The starting design was a nanobody (VHH) of 115 residues, placed against a lipocalin-like domain-containing protein from Cyclobacteriaceae.

Target sequence: MKRPTLIYLLGMFLSSCALLEDNNSQVSTEVRNSSELTEILTSATGLSIITFIEDGRDKTSQFSGYIFSFNTDGSVRASLNGIDISGTYRVFRDDGRLELEMDFPLNSPLYELDDDWYFESKTSDTLSFEDSGDRLVFQF

Starting design: QVQLQESGGGLVQPGGSLRLSCAASGSISSIEMMGWYRQPPGKQREWVATILRDGSTLYADSVKGRFAISRDNAKNTVYLQMNDLKPEDTAVYYCNAYKDDDWSWGQGTQVTVSS

Predicted complex (target, then binder):
């Protein structure tokens, strides 16, 4: 009964394209419009900042411990040890690019997030944005 | 409205120390969060340190091990002890406070680190 082994080896050689498609399906950037991005943000139970780079400087540590919640009313809440800091956000398309605009009051320690962030990609556990070489990455 | 006034800034040589004070117009024991920020010449304001109501502290990486934030509730004052000062620490230093969904800021105190 050696024929089943040959069949399994042949099956491996046929799957080059299938392996490519499996790899392609793991690199998801399919967020098509502002409604989809908004749903992703508002459905999350809380987001952490795992990357914040501004002018080539890694400033991630200043957001350590903050958990972000995006609400359907256009508010965003950043919580640190039960202390809440409120801002607002918008999701829209500008010049064919999907963006997240956040607005924290200028007197807030979170004002560095106060910018337009172009959507870059989504994975199973991250949501990535950029702006002219600056980076912002949330983790679910 | 909580009023905040910074003091203790000045000119100091590299490697020197300063202690900044932030005096509040009222009790600070109920203030949820207080902190220090700085604005270097020609740059945006940046976070330096935070002290929470429960006494926990957080620091920017650039100042860890050199700066210490503390509070004295009896004096309604928050301090920033600044050691091993470097020219890049030159800035206007601001104190802030978060209470009752409101932020209050001081007017700032100048720190200049120059040989």
């Amino acid at each position: 009964m050696k024929r089943p082994t040959l069949i399994y080896l042949l099956g491996m050689f046929l799957s080059s394209c299938a392996l490519l498609e499996d790899n392609n399906s793991q690199v998801s950037t399919e967020v098509r419009n502002s409604s989809e991005l908004t749903e992703i943000l508002t459905s999350a139970t809380g987001l952490s900042i795992i990357t914040f780079i501004e002018d080539g400087r890694d400033k991630t540590s200043q957001f350590s411990g903050y958990i972000f919640s995006f609400n359907t009313d256009g508010s965003v809440r950043a919580s640190l040890n039960g202390i809440d800091i409120s801002g607002t956000y918008r999701v829209f398309r500008d010049d064919g690019r999907l963006e997240l605009e956040m607005d924290f009051p200028l007197n807030s320690p979170l004002y560095e997030l106060d910018d337009d962030w172009y959507f870059e990609s989504k994975t199973s556990d991250t949501l990535s944005f950029e702006d002219s070489g600056d980076r912002l990455v949330f983790q679910f | 409205q909580v009023q905040l006034q910074e003091s203790g800034g000045g000119l100091v040589q590299p490697g020197g120390s300063l202690r900044l004070s932030c005096a509040a117009s009222g009790s600070i024991s109920s203030i949820e969060m207080m902190g220090w920020y700085r604005q270097p010449p020609g740059k945006q304001r940046e976070w330096v340190a935070t002290i929470l109501r429960d006494g926990s502290t957080l620091y920017a990486d650039s100042v860890k091990g050199r700066f210490a934030i503390s509070r004295d509730n009896a004096k309604n004052t928050v301090y920033l002890q600044m050691n091993d000062l470097k020219p890049e620490d030159t800035a206007v230093y601001y104190c802030n406070a978060y209470k009752d969904d409101d932020w209050s800021w001081g007017q700032g105190t100048q720190v200049t680190v120059s040989s």

Residues are numbered sequentially along each chain, not by an antibody scheme. All structures and binding changes here came from a computational model assessing predicted interfaces, and none was measured.

The binder's Glu32 and Met33 (CDR1), Leu52 and Leu58 (CDR2) and Tyr98 (CDR3) covered the target's Leu80, Asn81 and Ile83, with Tyr98 also hydrogen-bonding to the target's Asp84 backbone. The binder's Trp103 (CDR3) lay against the target's Ile85 and its Asn107–Pro109 loop. From the framework, Tyr37, Arg45 and Trp105 met that loop or the target's nearby Tyr111, while Trp47 and Asp61 reached a target helix at Ser61 and Gln62.

## Round 1: L52S and Y98R

Following L52S and Y98R, the binder was predicted to bind more weakly than the starting design, which remained the running best. The binder's Leu52 and Tyr98 had both rested on the target's Ile83, and the variant could not be placed with confidence. A small polar serine and a charged arginine probably covered that hydrophobic side chain poorly, though their effects could not be separated.

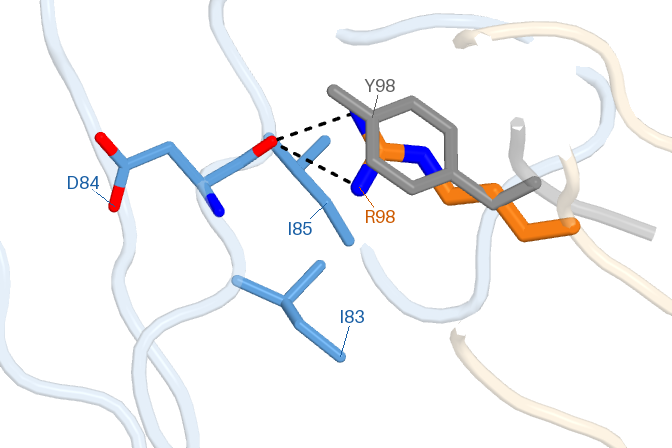
Y98R beside the target's Ile83, Asp84 and Ile85, with the old side chain gray, the new one orange and target residues blue. Dashes in these pictures mark polar contacts in a single prediction; the text goes by what most predictions agree on, which may be fewer bonds.

## Round 2: S56P and L58N

Next came S56P and L58N in CDR2, giving a tighter predicted binder that became the running best. Like the serine before it, Pro56 only grazed the target's Asn81. Asn58 gave up leucine's packing on the target's Leu80 and lightly brushed its Ser61 and Ser64. These contacts did not explain the gain. Proline may have stiffened the loop, but neither substitution was tested alone.

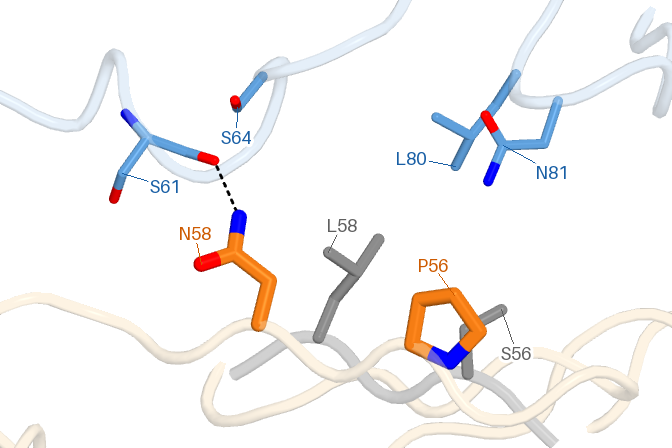
L58N and S56P with the target's Ser61, Ser64, Leu80 and Asn81.

## Round 3: L52M and N58S

With L52M and N58S, the binder was modelled as binding far more weakly than the running best. Its Leu52 had been resting on the target's Asn81, while its Asn58 made only glancing contact. No reliable pose emerged. The longer, more flexible methionine may have fitted poorly, although serine could have shared the blame.

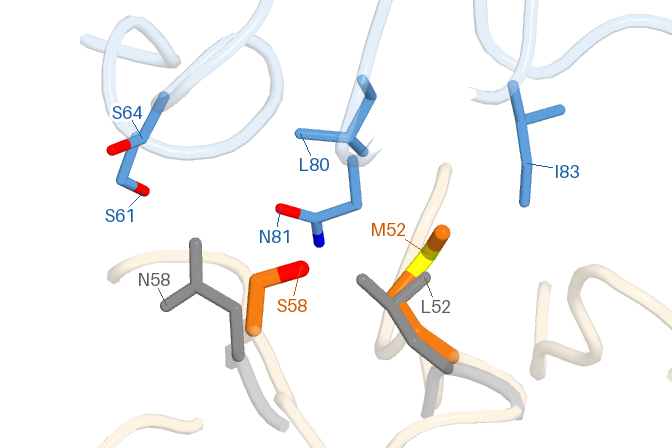
L52M and N58S near the target's Ser61, Ser64, Leu80, Asn81 and Ile83.

## Round 4: L52F and Y98N

Following L52F and Y98N, the binder was expected to bind much less tightly. The model could not settle on a placement that would show what became of Leu52's contact with the target's Asn81, or Tyr98's with its Ile83 and Asp84. Phenylalanine may have crowded the first site, while asparagine offered little nonpolar surface at the second.

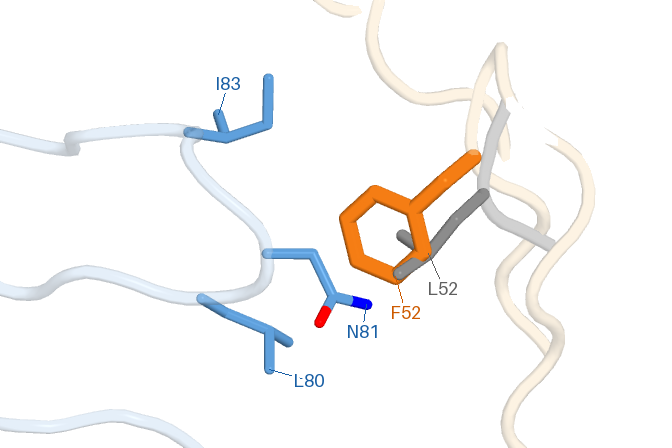
L52F beside the target's Leu80, Asn81 and Ile83.

## Round 5: M33K

The M33K variant showed far weaker predicted binding than the running best. The binder's Met33 had lain across the target's Leu80 and Ile83, and this substitution alone left the pose uncertain. Lysine is about as long as methionine but ends in a charge, which was probably costly to bury against those hydrocarbon side chains.

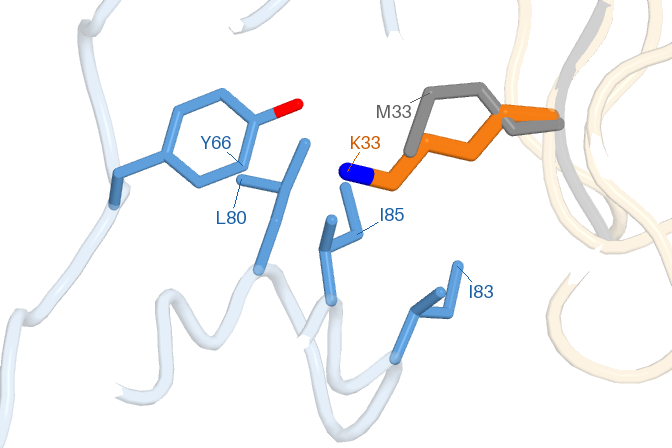
M33K laid onto the earlier design's pose, with the target's Tyr66, Leu80, Ile83 and Ile85.

## Round 6: M33G and N96L

Following M33G and N96L, computed binding fell sharply, and no dependable complex was found. Glycine removed the side chain that had covered the target's Leu80 and Ile83, whereas the binder's Asn96 in CDR3 had only skimmed the target's Pro109. Together with round 5, this suggested a need for nonpolar bulk at binder position 33, though Leu96 may also have hurt.

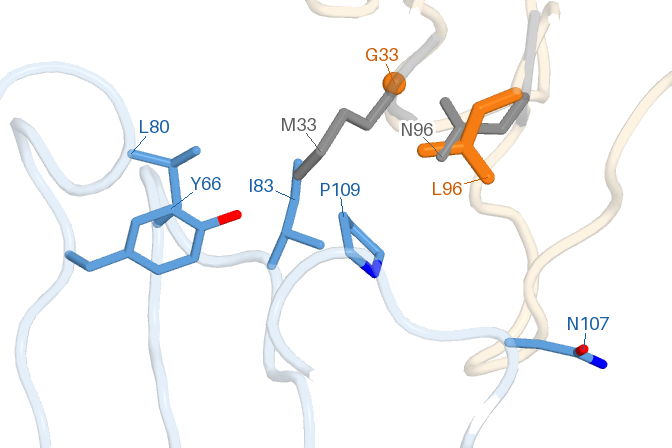
M33G and N96L laid onto the earlier design's pose, with the target's Tyr66, Leu80, Ile83, Asn107 and Pro109.

## Round 7: P56I and N96H

This round paired P56I with N96H, and the result was a far looser predicted binder with no trustworthy pose. The binder's Pro56 and Asn96 had made only faint contact with the target's Asn81 and Pro109, respectively, so lost contacts explained little. Either residue may have helped to shape its own loop.

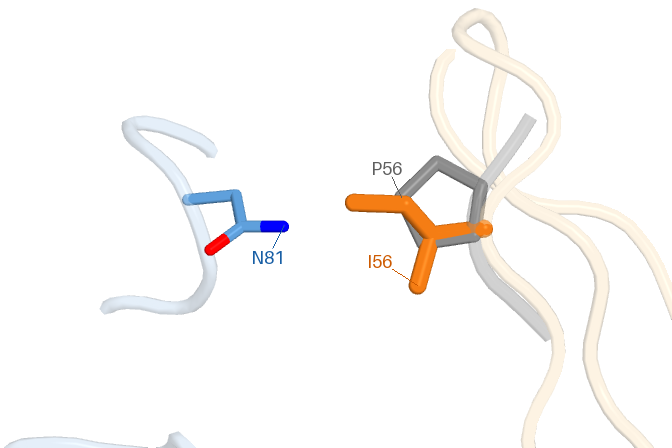
P56I laid onto the earlier design's pose, beside the target's Asn81.

## Round 8: N58Q and Y98L

With N58Q and Y98L, the binder was computed to bind more weakly than the running best. Gln58 gained a hydrogen bond to the target's Ser64 backbone. Leu98, however, only brushed the target's Ile83 and Ile85, losing tyrosine's packing and its hydrogen bond to the Asp84 backbone. Those losses probably outweighed the new bond, suggesting that hydrophobicity alone was insufficient at binder position 98.

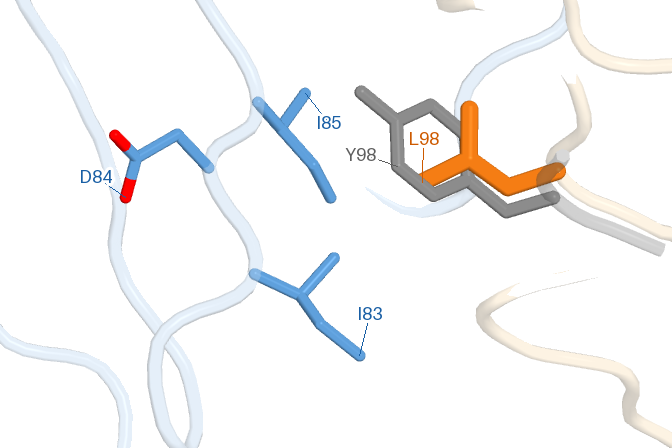
Y98L with the target's Ile83, Asp84 and Ile85.

## Round 9: L52V and N58W

Following L52V and N58W, the binder was expected to bind more tightly, and both were carried forward. Val52 packed against the target's Asn81 and Ile83, where leucine had been reaching only Asn81. Trp58 replaced asparagine's light touch with packing on the target's Ser64 and Leu80. A compact branched side chain and a broad ring plausibly covered the hydrophobic patch better together, but the credit could not be divided.

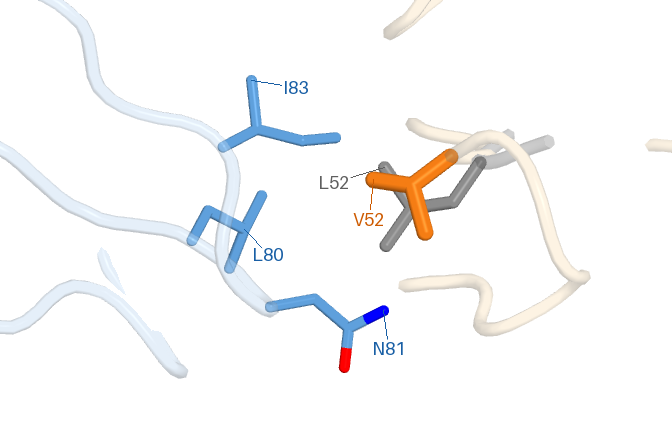
L52V beside the target's Leu80, Asn81 and Ile83.

## Round 10: V52Y and Y98H

The V52Y and Y98H variant was predicted to bind far more weakly than the running best, and its placement was unresolved. The binder's Val52 and Tyr98 had both pressed on the target's Ile83, with Tyr98 now also reaching Ile85. Tyrosine may have been too large for the valine site, and histidine too short and polar to replace Tyr98.

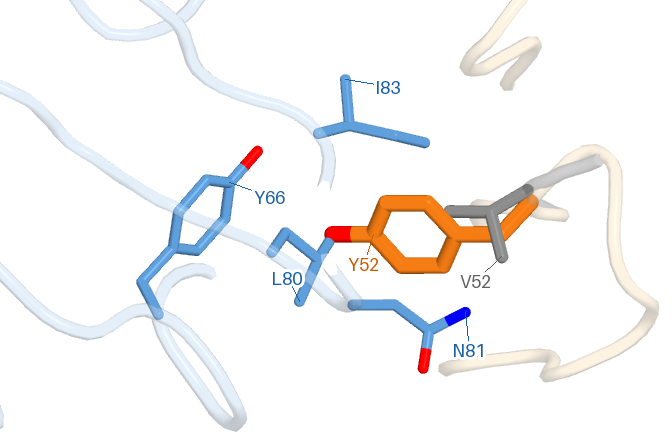
V52Y laid onto the earlier design's pose, with the target's Tyr66, Leu80, Asn81 and Ile83.

## Round 11: D101K

Following D101K in CDR3, modelled binding was stronger, and this variant became the running best. Neither aspartate nor lysine made a persistent contact with the target, so contacts did not account for the gain. The target is acidic overall, and reversing a negative charge may have eased longer-range repulsion.

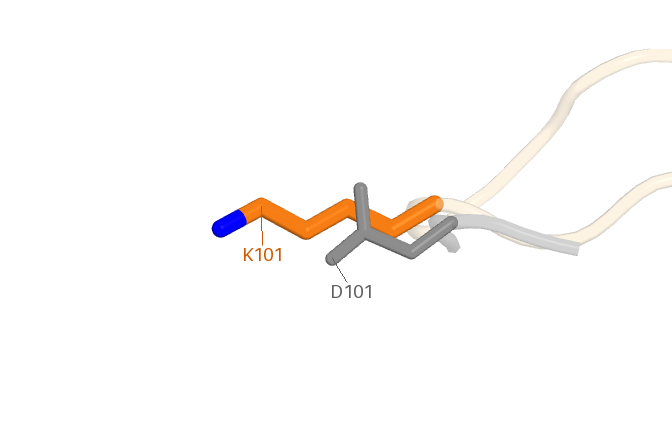
D101K, with no target residue close enough to be drawn.

## Round 12: D102N

The neighbouring substitution D102N gave about as tight a predicted binder as the running best, and was not kept. Neither side chain steadily engaged the target. Removing negative charge from CDR3 therefore did not appear to help at every position.

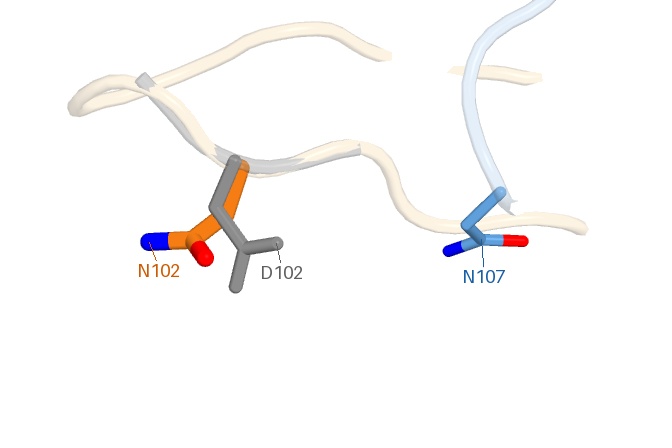
D102N near the target's Asn107.

## Round 13: E32D

With E32D, the binder was computed to bind about as strongly as the running best, so Glu32 stayed. The shorter aspartate still lay against the target's Ile83, which probably explained the tolerance. The binder's Val52 gained packing on the target's Leu80, without evident benefit.

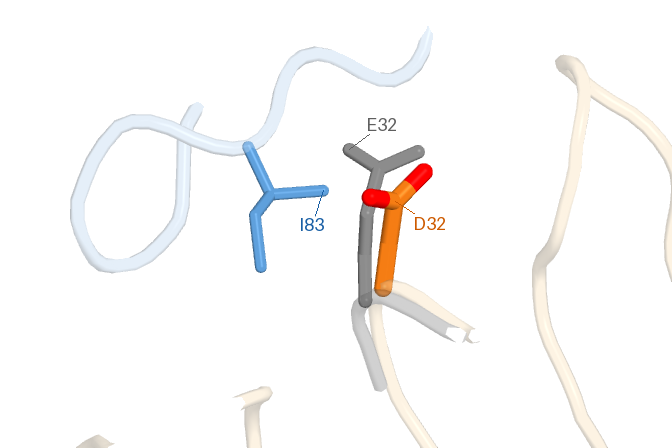
E32D beside the target's Ile83.

## Round 14: Y98R

Following Y98R, this time alone, the binder was expected to bind far less tightly. Arg98 kept the hydrogen bond to the target's Asp84 backbone and the contact with Ile83, but lost tyrosine's packing on Asp84 and Ile85. The ring's broad contact therefore seemed essential alongside the hydrogen bond, and a positive charge near the target's aspartate did not compensate.

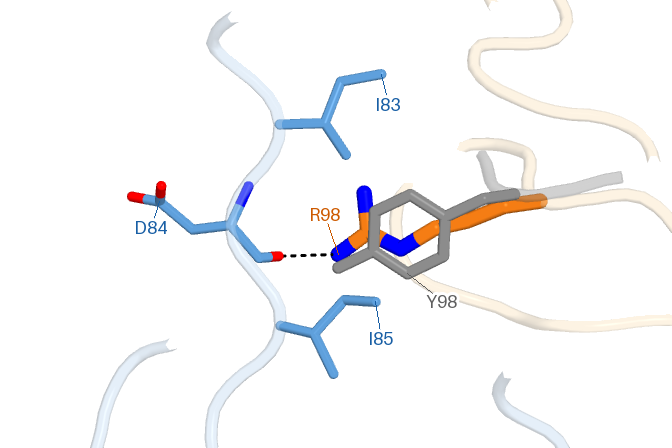
Y98R with the target's Ile83, Asp84 and Ile85.

## Round 15: V52L and W103N

The V52L and W103N variant showed much weaker predicted binding and could not be positioned reliably. The binder's Trp103 had spanned the target's Ile85, Asn107, Ser108 and Pro109, with a backbone hydrogen bond to Asn107. Leucine gave up Val52's fit against the target's Asn81 and Ile83, but had been tolerated in earlier designs. Losing the large indole ring was thus the likelier cause, though it was not isolated.

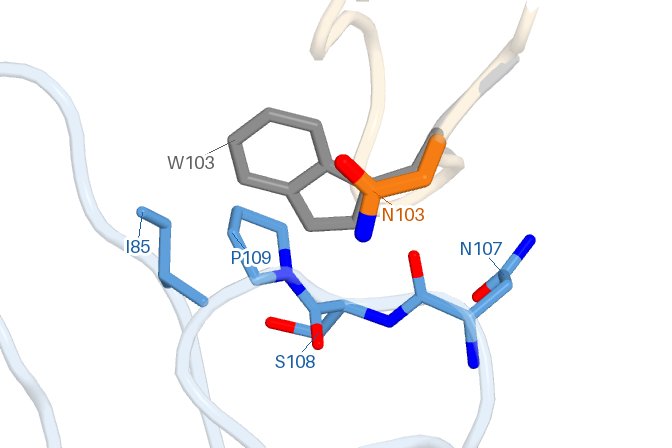
W103N laid onto the earlier design's pose, with the target's Ile85, Asn107, Ser108 and Pro109.

## The best design and what the target favored

The best design came from round 11 and differed from the start by L52V, S56P, L58W and D101K. It was predicted to bind far more strongly than the start, with a confidently modelled interface.

Final design: QVQLQESGGGLVQPGGSLRLSCAASGSISSIEMMGWYRQPPGKQREWVATIVRDGPTWYADSVKGRFAISRDNAKNTVYLQMNDLKPEDTAVYYCNAYKDKDWSWGQGTQVTVSS

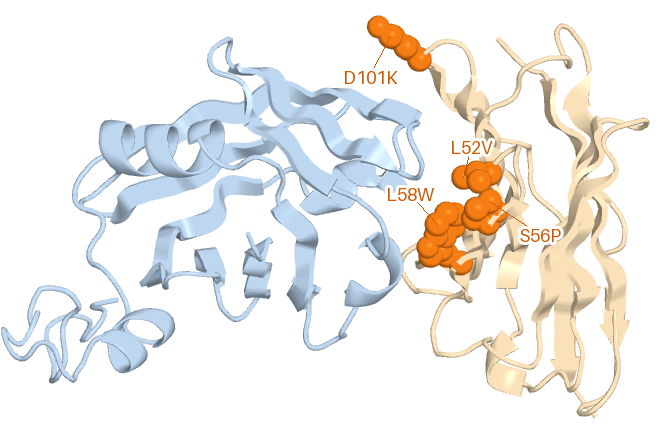
The whole final complex, with the target pale blue, the binder pale orange and side chains that differ from the start as orange spheres.

The predictions favored close, largely nonpolar cover over the target's Leu80, Ile83 and Ile85. On the binder, that meant Met33 across Leu80 and Ile83, a compact Val52 against Asn81 and Ile83, and a broad Trp58 over Ser64 and Leu80. Tyr98 supplied both ring packing and a hydrogen bond to the target's Asp84 backbone, and every variant replacing it fared worse.

Around that patch, the binder's Trp103, Trp105 and Tyr37 held the target's Asn107–Pro109 loop. Its Trp47 rested on the target's Ser61 and Gln62, and its Glu46 formed a salt bridge with the target's Arg57, although the framework positions were never varied. At the binder's edges, the predictions favored Lys101 and, less certainly, Pro56, while positions 32 and 102 tolerated conservative substitutions.

The clearest things to avoid in the binder were lysine at position 33 and arginine at 98, each tested alone. Paired substitutions also argued, more tentatively, against glycine at 33, serine, methionine or aromatic rings at 52, larger residues in place of Asn96, and a small polar residue in place of Trp103.